A lone tryptophan on a helix, with arginines, glutamates and a phenylalanine nearby, marks a binding site on a ParB/RepB/Spo0J family partition protein from Lachnospiraceae. The binder is an antibody Fv. None of these designs has been made or tested, so all structures and binding effects are predictions.

Target sequence: MINENLMCPSAHNEPGTGSVLVKLEELHSFKEHPFKVERNQELFELRRSIEQEGILVPLLVRKNPYGDGYEIIAGHRRKEAALWAGLENAPVMIRELNNEQAIIAMVDSVRP

Starting antibody: VH: QVQLQESGPGLVAPSQSLSITCTVSGFSLTSAIINWVRQPPGKGLEWLGMIYVNGSTYYNSALKSRLSISKDNSKSQVFLKMNSLHTDDTARYYCARSFKSGLDYWGQGTTVTVSS VL: DIVLTQSPASLSASVGETVTITCRASGNISDALAWYQQKQGKSPQLLVYYADKLADGVPSRFSGSGSGTQYSLKINSLQPDDFGSYYCQHDFQTPDTFGGGTKLEIK

Folding the sequences together gives this model.
């Protein structure tokens, strides 16, 4: 009865999940290895899923070492589909990663 | 209110380049996808391309080698450039905003004539 | 590229009649279809998105239907203001494409 619903985040925060909402315009592509996201059937299906249910799996990001906002480590397709779906915000998991750790995490995230 | 307005050169010689500016108001380019569409006199609509909020671009496959779309968010402007013009590029050029599967707001369009 | 074929290319009808315009896609577009009205000398105006959703301010006498590769726009009880050209468009994948258009003329 009283459970995760009473544990809902304060109006501005996610409760205990480790994810937070960030404006899509603050999310930057991974600079060291830029990704090109193709606008195709797979991305369209992701866009429609996001329109219906939102982003269910948070993007993995770090503080942008090159400026303001965040750098995407994993989730470039989700960002593009969310932009296409017209969302303003996305849920993210912020990790503390140096450049070498970020590259490793990014390489691991593009594997199946 | 949401508005888009195209501004272009009017008359351009063949083999030259076309540059058109779409100025928007009532919304931010940081939260919108803008499309370019053209319409030759007496003919149908042809999609040229789009630019996402993050600057990514997608183009009509037949025209891709001649098209470039860019924007300046701080000026609320989107730019269309087309190289190596032909007389067949004579058309009314529109910019329009994406909404779901369609384009909900269109500019009034600007006519470009490619002629010697 | 996905080709949209509209039919008929033109039709004449009287005020008060009901007309149907069709749009056939060369491949499945999963309801990623829009319909536009364009009056002579004006910019297109969005009527329908996602195949059957009416855009804001569009009269309920307009309706879209269809799925997969076959879609229709129906206009009930034509009004004088409904005459002009109609286009379908998909945004299912790059490139987006338009149908060839349908001219709707008053009889």
């Amino acid at each position: 009865m009283i459970n995760e619903n009473l544990m809902c985040p304060s109006a501005h925060n996610e409760p205990g999940t480790g994810s937070v909402l960030v404006k899509l315009e603050e999310l930057h592509s991974f600079k060291e290895h830029p990704f090109k996201v193709e606008r195709n059937q797979e991305l369209f299906e992701l866009r429609r899923s996001i329109e219906q249910e939102g982003i269910l799996v948070p993007l993995l990001v770090r503080k942008n070492p090159y400026g303001d906002g965040y750098e995407i480590i994993a989730g470039h397709r989700r960002k593009e589909a969310a932009l296409w779906a017209g969302l303003e915000n996305a849920p993210v998991m912020i990790r503390e990663l140096n450049n070498e750790q970020a590259i490793i995490a990014m390489v691991d995230s593009v594997r199946p | 209110q949401v508005q888009l307005q195209e501004s272009g050169p009017g008359l351009v010689a063949p083999s030259q380049s076309l540059s058109i500016t779409c100025t928007v108001s009532g919304f931010s380019l940081t939260s919108a996808i803008i499309n370019w569409v053209r319409q030759p006199p007496g003919k149908g609509l042809e999609w040229l391309g789009m630019i996402y909020v993050n600057g990514s671009t997608y183009y009509n496959s037949a025209l891709k080698s001649r098209l470039s779309i860019s924007k300046d968010n701080s000026k609320s402007q989107v730019f269309l450039k087309m190289n190596s013009l032909h007389t067949d590029d004579t058309a009314r050029y529109y910019c329009a905003r994406s909404f779901k599967s369609g384009l909900d707001y269109w500019g009034q369009g600007t006519t470009v004539t490619v002629s010697s | 590229d996905i080709v949209l074929t509209q039919s008929p290319a033109s039709l004449s009808a009287s005020v008060g009649e009901t007309v149907t315009i069709t749009c056939r896609a060369s491949g499945n577009i999963s309801d990623a279809l829009a319909w536009y009205q364009q009056k002579q000398g004006k910019s297109p105006q969005l009527l329908v998105y996602y195949a059957d959703k009416l855009a804001d301010g569009v009269p309920s006498r307009f309706s879209g239907s269809g799925s997969g590769t076959q879609y229709s726009l129906k206009i009930n009880s034509l009004q004088p203001d409904d005459f002009g050209s109609y286009y379908c468009q998909h945004d299912f994948q790059t490139p987006d494409t338009f149908g060839g258009g349908t001219k709707l003329e008053i009889k």

Numbering runs sequentially along each chain. Antibody residues are introduced as heavy-chain or light-chain, and their contact partners belong to the target. Each trial mutates the reference, meaning the best design so far, and is compared with it.

## Trial 1: heavy-chain 52

Q: Heavy-chain Tyr52, in CDR-H2, rests against target Glu80 and Trp84. Hypothetically, would Tyr52 to Leu make binding worse or better?

A: Better, by prediction, and this becomes the reference. Leucine only grazes Arg39 and Leu83. Heavy-chain Ile33 gains contact with Gly86, while heavy-chain Met50 eases off Arg39. Removing the ring may let neighbouring residues settle more comfortably.

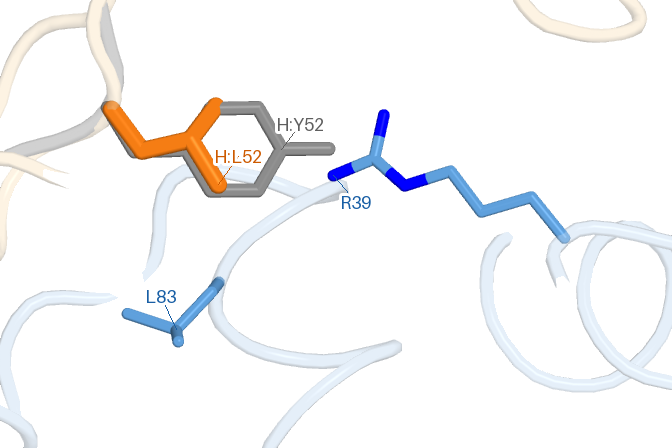
Heavy-chain Tyr52 to Leu near target Arg39 and Leu83, with the old binder overlaid on the new pose (old side chain gray, new orange, target blue). Throughout, dashed lines are the polar contacts of just the one model drawn; the text counts only contacts that most of the models share.

## Trial 2: light-chain 50 and 94

Q: Light-chain Tyr50, in CDR-L2, hydrogen-bonds to target Arg47 and Glu51 and lies against Arg48 and Glu51. Light-chain Thr94, in CDR-L3, brushes Arg39. Does pairing Tyr50 to Phe with Thr94 to Leu help or hurt?

A: It hurts predicted binding badly, and no reliable pose emerges. Both mutations remove a hydroxyl beside charged target residues, so either could be responsible.

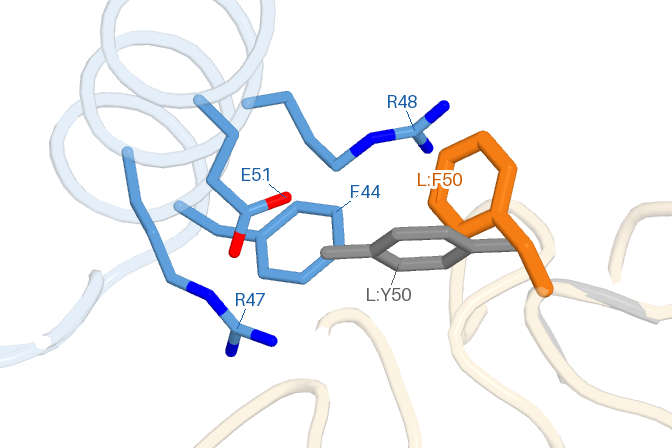
Light-chain Tyr50 to Phe, overlaid on the earlier pose, with target Phe44, Arg47, Arg48 and Glu51.

## Trial 3: heavy-chain 52, light-chain 91

Q: Heavy-chain Leu52 grazes target Arg39 and Leu83. Light-chain Asp91, in CDR-L3, holds Arg47 through a salt bridge and a backbone hydrogen bond. Which way does binding move with Leu52 to Ile and Asp91 to Arg?

A: Steeply downward in the prediction, with no dependable placement. Arginine facing Arg47 would turn attraction into repulsion, though the isoleucine may also contribute.

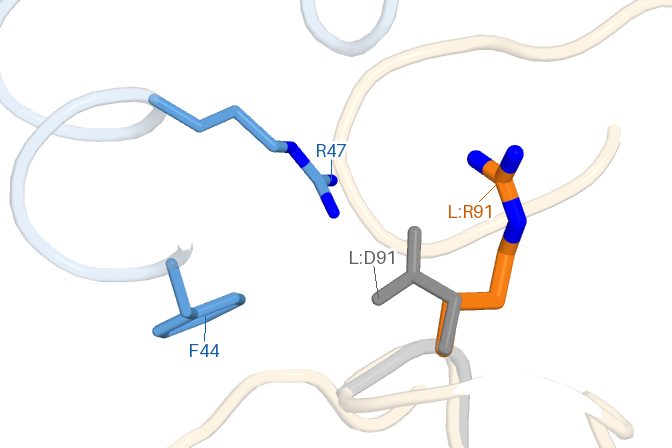
Light-chain Asp91 to Arg, overlaid on the earlier pose, with target Phe44 and Arg47.

## Trial 4: heavy-chain 30 and 100

Q: Heavy-chain Thr30, in CDR-H1, skims target Glu88, and heavy-chain Lys100, in CDR-H3, makes a backbone hydrogen bond to Arg47. Do Thr30 to Ser and Lys100 to Leu weaken or strengthen binding?

A: They weaken predicted binding. Serine still skims Glu88, and leucine keeps the backbone bond and meets Glu51, but heavy-chain Ile33 loses Trp84. Giving up a positive charge near Glu51 may account for part of the cost.

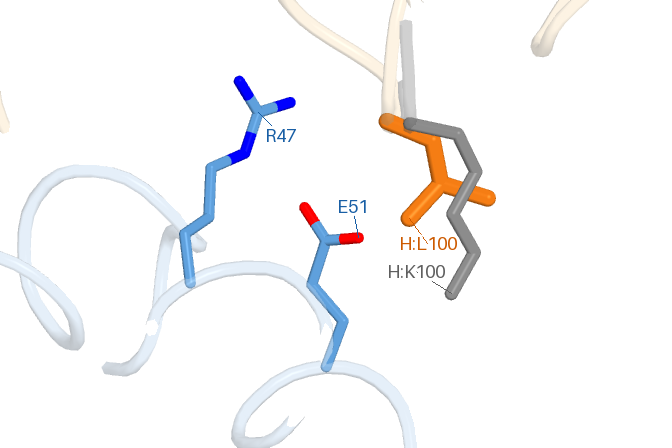
Heavy-chain Lys100 to Leu with target Arg47 and Glu51.

## Trial 5: light-chain 30 and 92

Q: Light-chain Ser30, in CDR-L1, touches target Phe44, and light-chain Phe92, in CDR-L3, covers Gln41 and Phe44. Consider Ser30 to Ala with Phe92 to Ile. Do they raise, lower or preserve binding?

A: They roughly preserve computed binding, and the reference stays. Alanine grazes Phe44 and Arg48, while isoleucine keeps both of the ring's partners. Contacts grow around Arg39 and Asn40, and the one with Gly86 goes. A branched hydrophobic group apparently can replace the ring here.

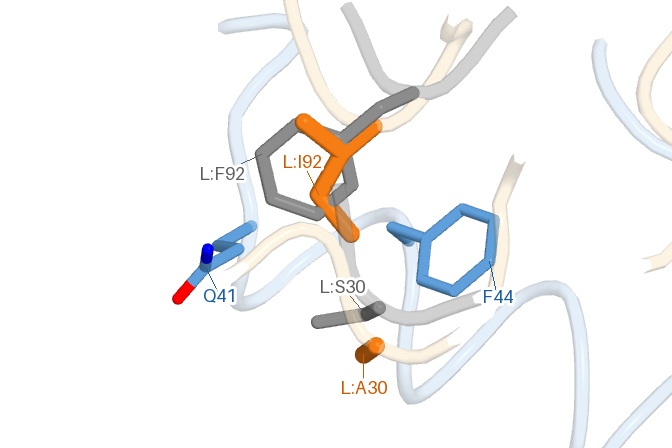
Light-chain Phe92 to Ile and Ser30 to Ala with target Gln41 and Phe44.

## Trial 6: light-chain 30 and 94

Q: Light-chain Ser30 sits against target Phe44, and light-chain Thr94 brushes Arg39. Do Ser30 to Arg and Thr94 to Leu leave binding intact?

A: No, they severely impair predicted binding. Arginine forms a salt bridge with Glu45 and leucine leans on Arg39, but the pose shifts. The heavy chain trades contacts with Glu80, Leu83 and Gly86 for others at Glu25, Arg39 and Lys79. The new salt bridge apparently cannot repay the disturbed fit.

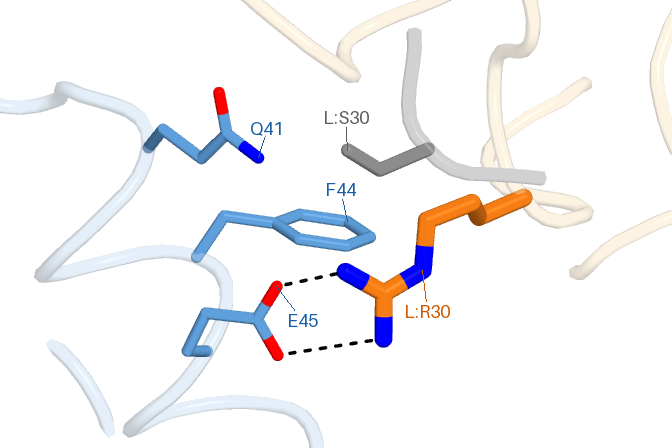
Light-chain Ser30 to Arg with target Gln41, Phe44 and Glu45.

## Trial 7: light-chain 50

Q: Light-chain Tyr50 engages target Arg47, Arg48 and Glu51. Would Tyr50 to Asp make binding worse or better?

A: Worse, as modelled. Aspartate forms a salt bridge with Arg48 but gives up the hydrogen bonds to Arg47 and Glu51, and heavy-chain Ile33 loses Gly86. Tyrosine's ring and hydroxyl seem to serve this mixed-charge patch better than one short acid.

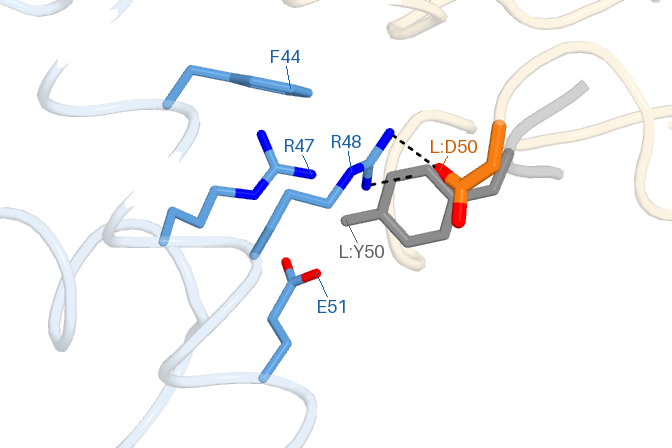
Light-chain Tyr50 to Asp with target Phe44, Arg47, Arg48 and Glu51.

## Trial 8: heavy-chain 30, light-chain 32

Q: Heavy-chain Thr30 skims target Glu88, and light-chain Ala32, in CDR-L1, nestles against Phe44. Does combining Thr30 to His with Ala32 to Met help or hurt?

A: It hurts greatly in the prediction, which yields no trustworthy pose. Methionine may crowd Phe44, but its effect cannot be separated from histidine's.

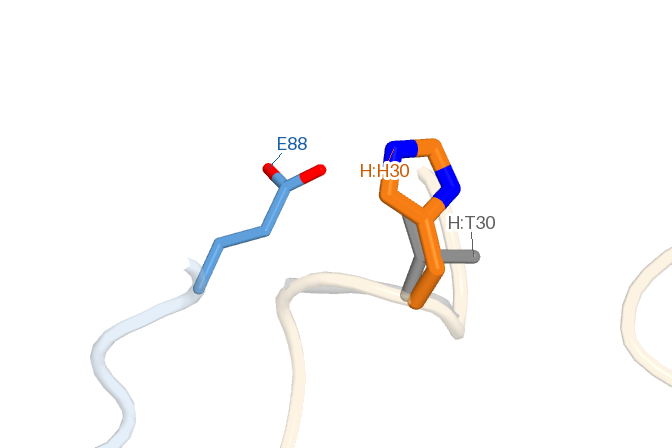
Heavy-chain Thr30 to His, overlaid on the earlier pose, with target Glu88.

## Trial 9: heavy-chain 58, light-chain 50

Q: Heavy-chain Tyr58, in CDR-H2, lies along target Arg39 and hydrogen-bonds to it and Glu80. Light-chain Tyr50 engages Arg47, Arg48 and Glu51. Which direction does binding take with Tyr58 to Asp and Tyr50 to Phe?

A: Predicted binding falls sharply, and the pose is uncertain. Losing both tyrosines probably strips hydrogen bonds from two parts of the site. Phe50 has now appeared in two poor pairs, which casts suspicion without isolating it.

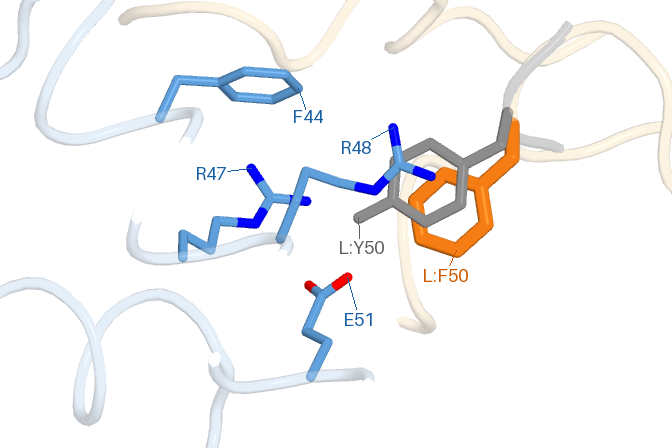
Light-chain Tyr50 to Phe, overlaid on the earlier pose, with target Phe44, Arg47, Arg48 and Glu51.

## Trial 10: light-chain 91

Q: Light-chain Asp91 has a salt bridge and a backbone hydrogen bond with target Arg47. Does Asp91 to Tyr weaken or strengthen binding?

A: It weakens computed binding. Tyrosine only brushes Phe44, Arg47 and Trp84. Heavy-chain Ser101 gains a hydrogen bond to Arg47, but heavy-chain Lys100 loses its own. This single mutation suggests that Arg47 prefers a negatively charged partner.

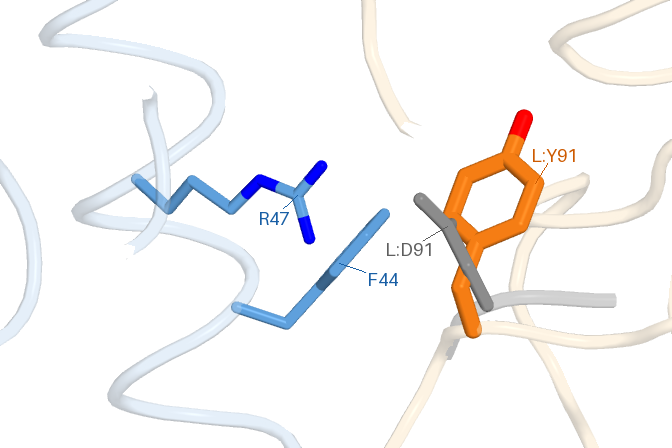
Light-chain Asp91 to Tyr with target Phe44 and Arg47.

## Trial 11: heavy-chain 33, light-chain 30

Q: Heavy-chain Ile33, in CDR-H1, contacts target Trp84 and Gly86, and light-chain Ser30 contacts Phe44. Do Ile33 to Pro and Ser30 to Asn raise, lower or preserve binding?

A: They lower predicted binding considerably. Asparagine still meets Phe44, whereas proline loses both partners and merely grazes Leu83. Lost hydrophobic cover over Trp84, perhaps with backbone strain, is the likelier cause.

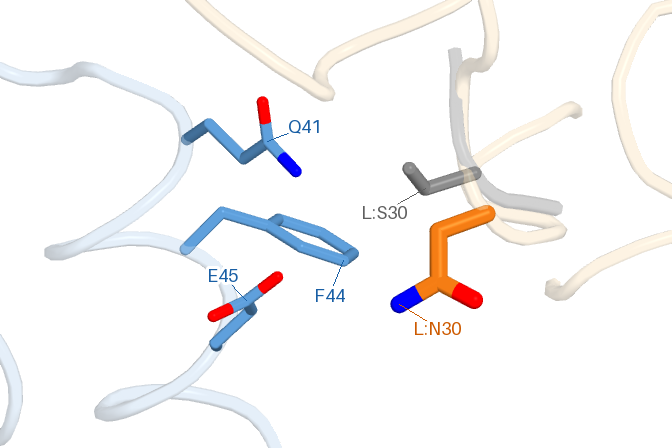
Light-chain Ser30 to Asn with target Gln41, Phe44 and Glu45.

## Trial 12: heavy-chain 52, light-chain 92

Q: Heavy-chain Leu52 grazes target Arg39 and Leu83, and light-chain Phe92 covers Gln41 and Phe44. Does binding survive Leu52 to Ile with Phe92 to Tyr?

A: No, predicted binding is badly impaired, and no pose is convincing. Contacts offer no explanation. Ile52 also featured in trial 3, and its branching close to the backbone might fit poorly.

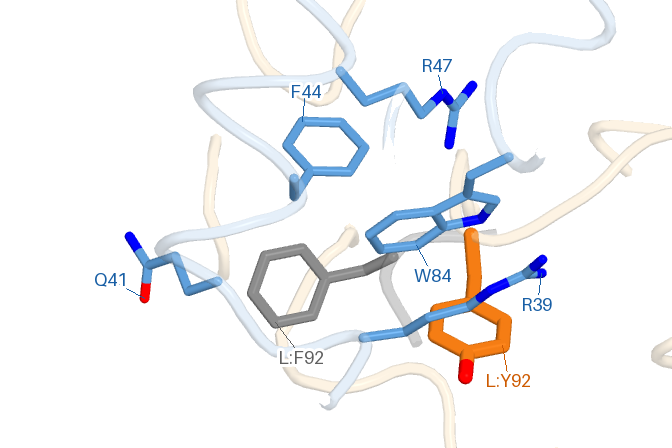
Light-chain Phe92 to Tyr with target Arg39, Gln41, Phe44, Arg47 and Trp84.

## Trial 13: heavy-chain 50, light-chain 92

Q: Heavy-chain Met50, in CDR-H2, lightly touches target Arg39, and light-chain Phe92 covers Gln41 and Phe44. Would Met50 to Tyr with Phe92 to Tyr make binding worse or better?

A: Neither, by prediction, so the reference stays. Heavy-chain Tyr50 hydrogen-bonds to Arg39 and Trp84, heavy-chain Thr30 bonds to Glu88, and light-chain Tyr92 keeps the old contacts. Tyr92 looks tolerable, which points further toward Ile52 in trial 12.

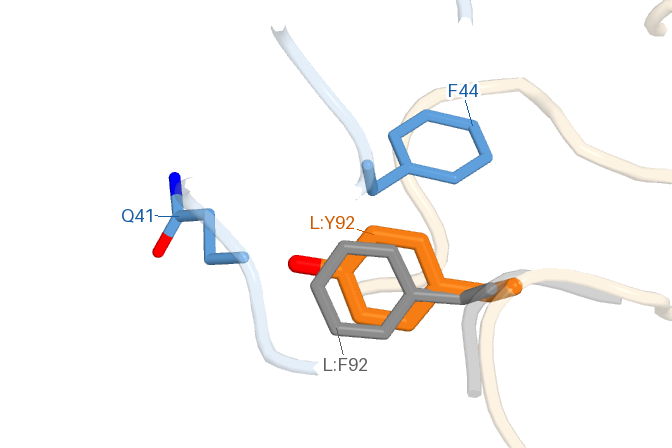
Light-chain Phe92 to Tyr with target Gln41 and Phe44.

## Trial 14: heavy-chain 50 and 100

Q: Heavy-chain Met50 lightly touches target Arg39, and heavy-chain Lys100 makes a backbone hydrogen bond to Arg47. Does Met50 to Glu with Lys100 to Arg help or hurt?

A: It helps predicted binding, and both mutations enter the reference. Glutamate forms a salt bridge with Arg39, while arginine keeps the backbone bond and reaches Glu51. Heavy-chain Thr30 and light-chain Thr94 gain hydrogen bonds to Glu88 and Arg39 respectively, and heavy-chain Tyr58 loses its bond to Glu80. Better charge matching is a plausible reason, though neither mutation is isolated.

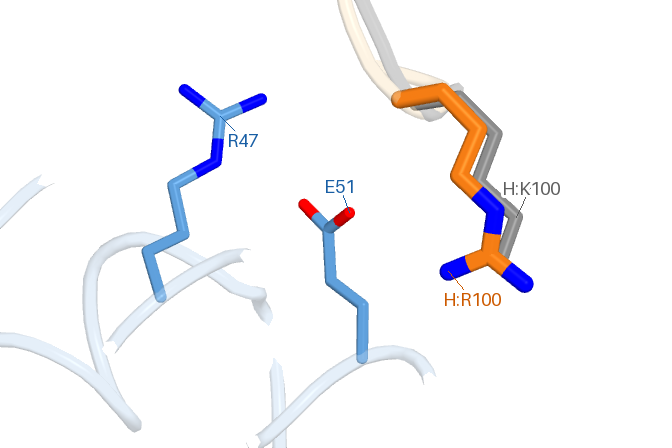
Heavy-chain Lys100 to Arg with target Arg47 and Glu51.

## Trial 15: heavy-chain 29 and 103

Q: Heavy-chain Leu29, in CDR-H1, and heavy-chain Leu103, in CDR-H3, have no lasting target contact. Which way does binding move with Leu29 to Arg and Leu103 to Arg?

A: Upward in the prediction, and both are carried into the reference. Neither arginine steadily touches the target. Heavy-chain Ser31 now meets Glu88, while heavy-chain Thr30 loses its bond there. The contacts do not explain the gain.

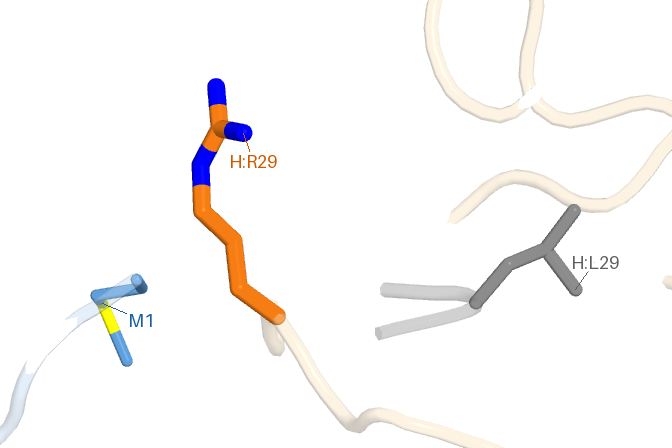
Heavy-chain Leu29 to Arg with target Met1, the old binder overlaid on the new pose.

## Trial 16: light-chain 32

Q: Light-chain Ala32 nestles against target Phe44. Does Ala32 to Trp weaken or strengthen binding?

A: It greatly weakens modelled binding. Tryptophan touches Phe44, Arg47 and Arg48, and the heavy chain gains contacts with Trp84. However, light-chain Tyr50 and Asp91 lose hydrogen bonds to Arg47, and Tyr50 no longer lies against Glu51. The bulky ring probably wedges this polar network apart.

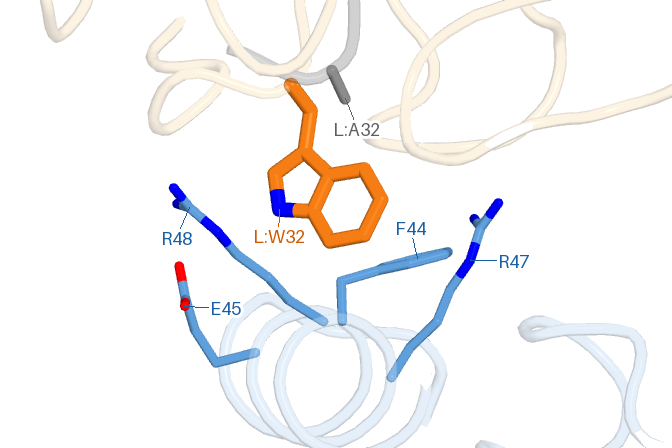
Light-chain Ala32 to Trp with target Phe44, Glu45, Arg47 and Arg48.

## Trial 17: heavy-chain 52 and 58

Q: Heavy-chain Leu52 now rests on target Leu83, and heavy-chain Tyr58 on Arg39. Consider Leu52 to Lys with Tyr58 to Val. Do they raise, lower or preserve binding?

A: They lower predicted binding steeply. Lysine brings a positive charge close to Arg39, valine scarcely reaches that arginine, and light-chain Thr94 loses its bond to it. Repulsion and lost packing may both contribute.

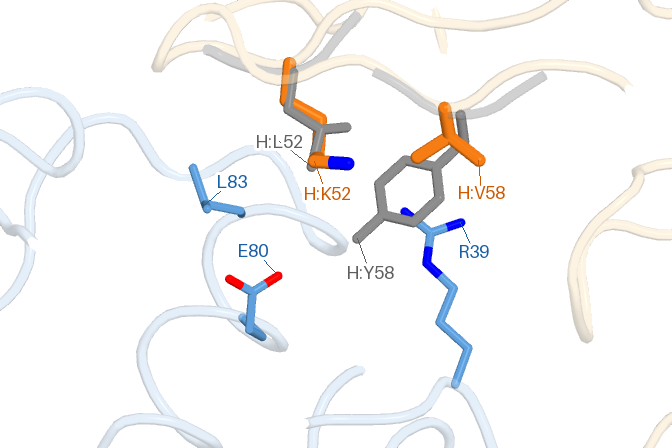
Heavy-chain Leu52 to Lys and Tyr58 to Val with target Arg39, Glu80 and Leu83.

## Trial 18: light-chain 28 and 92

Q: Light-chain Asn28, in CDR-L1, brushes target Gln41, and light-chain Phe92 covers Gln41 and Phe44. Do Asn28 to Ser and Phe92 to Leu leave binding intact?

A: No, they impair predicted binding. Ser28 has no steady contact, and Leu92 keeps only Phe44. Light-chain Ser30 picks up Gln41, but light-chain Asp91 and Thr94 lose hydrogen bonds to Arg47 and Arg39. Since isoleucine was tolerated at 92, the cause may be leucine's shape or the accompanying serine.

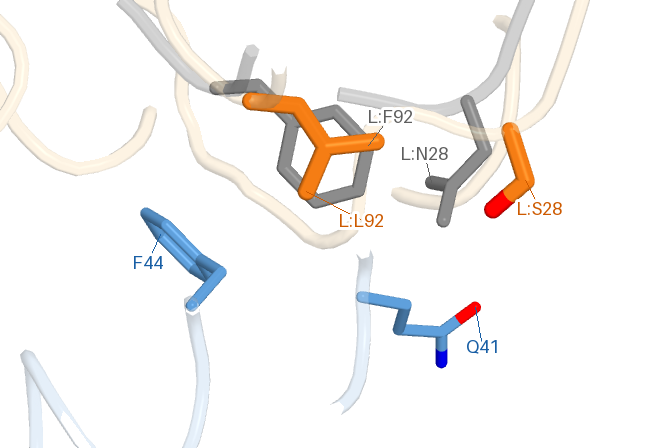
Light-chain Phe92 to Leu and Asn28 to Ser with target Gln41 and Phe44.

## The resulting design

The best design comes from trial 15, with a confidently modelled interface and far better predicted binding than the start. It carries heavy-chain Leu29 to Arg, Met50 to Glu, Tyr52 to Leu, Lys100 to Arg and Leu103 to Arg. The light chain is unchanged.

Final sequence: VH: QVQLQESGPGLVAPSQSLSITCTVSGFSRTSAIINWVRQPPGKGLEWLGEILVNGSTYYNSALKSRLSISKDNSKSQVFLKMNSLHTDDTARYYCARSFRSGRDYWGQGTTVTVSS VL: DIVLTQSPASLSASVGETVTITCRASGNISDALAWYQQKQGKSPQLLVYYADKLADGVPSRFSGSGSGTQYSLKINSLQPDDFGSYYCQHDFQTPDTFGGGTKLEIK

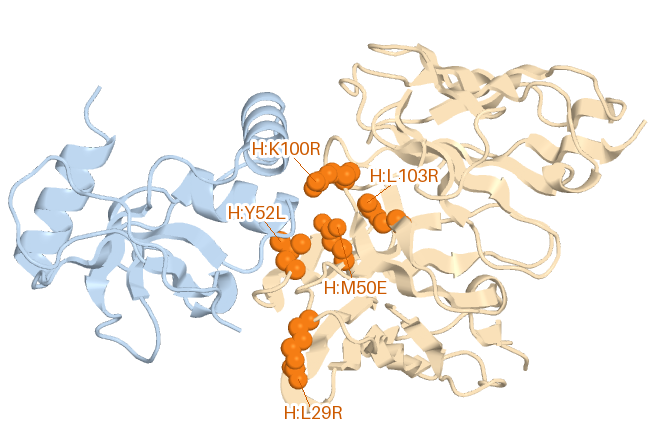
The whole final complex, target pale blue and binder pale orange, with side chains that differ from the start as orange spheres.

## What this target wants

The predictions favor acidic partners for two target arginines: light-chain Asp91 for Arg47 and, less certainly, heavy-chain Glu50 for Arg39. Light-chain Thr94 and heavy-chain Tyr58 also support Arg39. Around Arg47 and Glu51, they favor the ring and hydroxyl of light-chain Tyr50 and a long, positive side chain at heavy-chain 100.

Target Phe44 appears to suit small residues at light-chain 30 and 32, with a hydrophobic group at light-chain 92 that also covers Gln41. The target patch from Leu83 to Gly86 suits heavy-chain Ile33 and Leu52.

The predictions argue against bulk at light-chain 32 and against replacing light-chain Tyr50 or Asp91. Paired mutations also cast doubt on proline at heavy-chain 33, isoleucine or lysine at heavy-chain 52, and leucine at light-chain 94. New contacts are not expected to pay when they break the network around Arg47.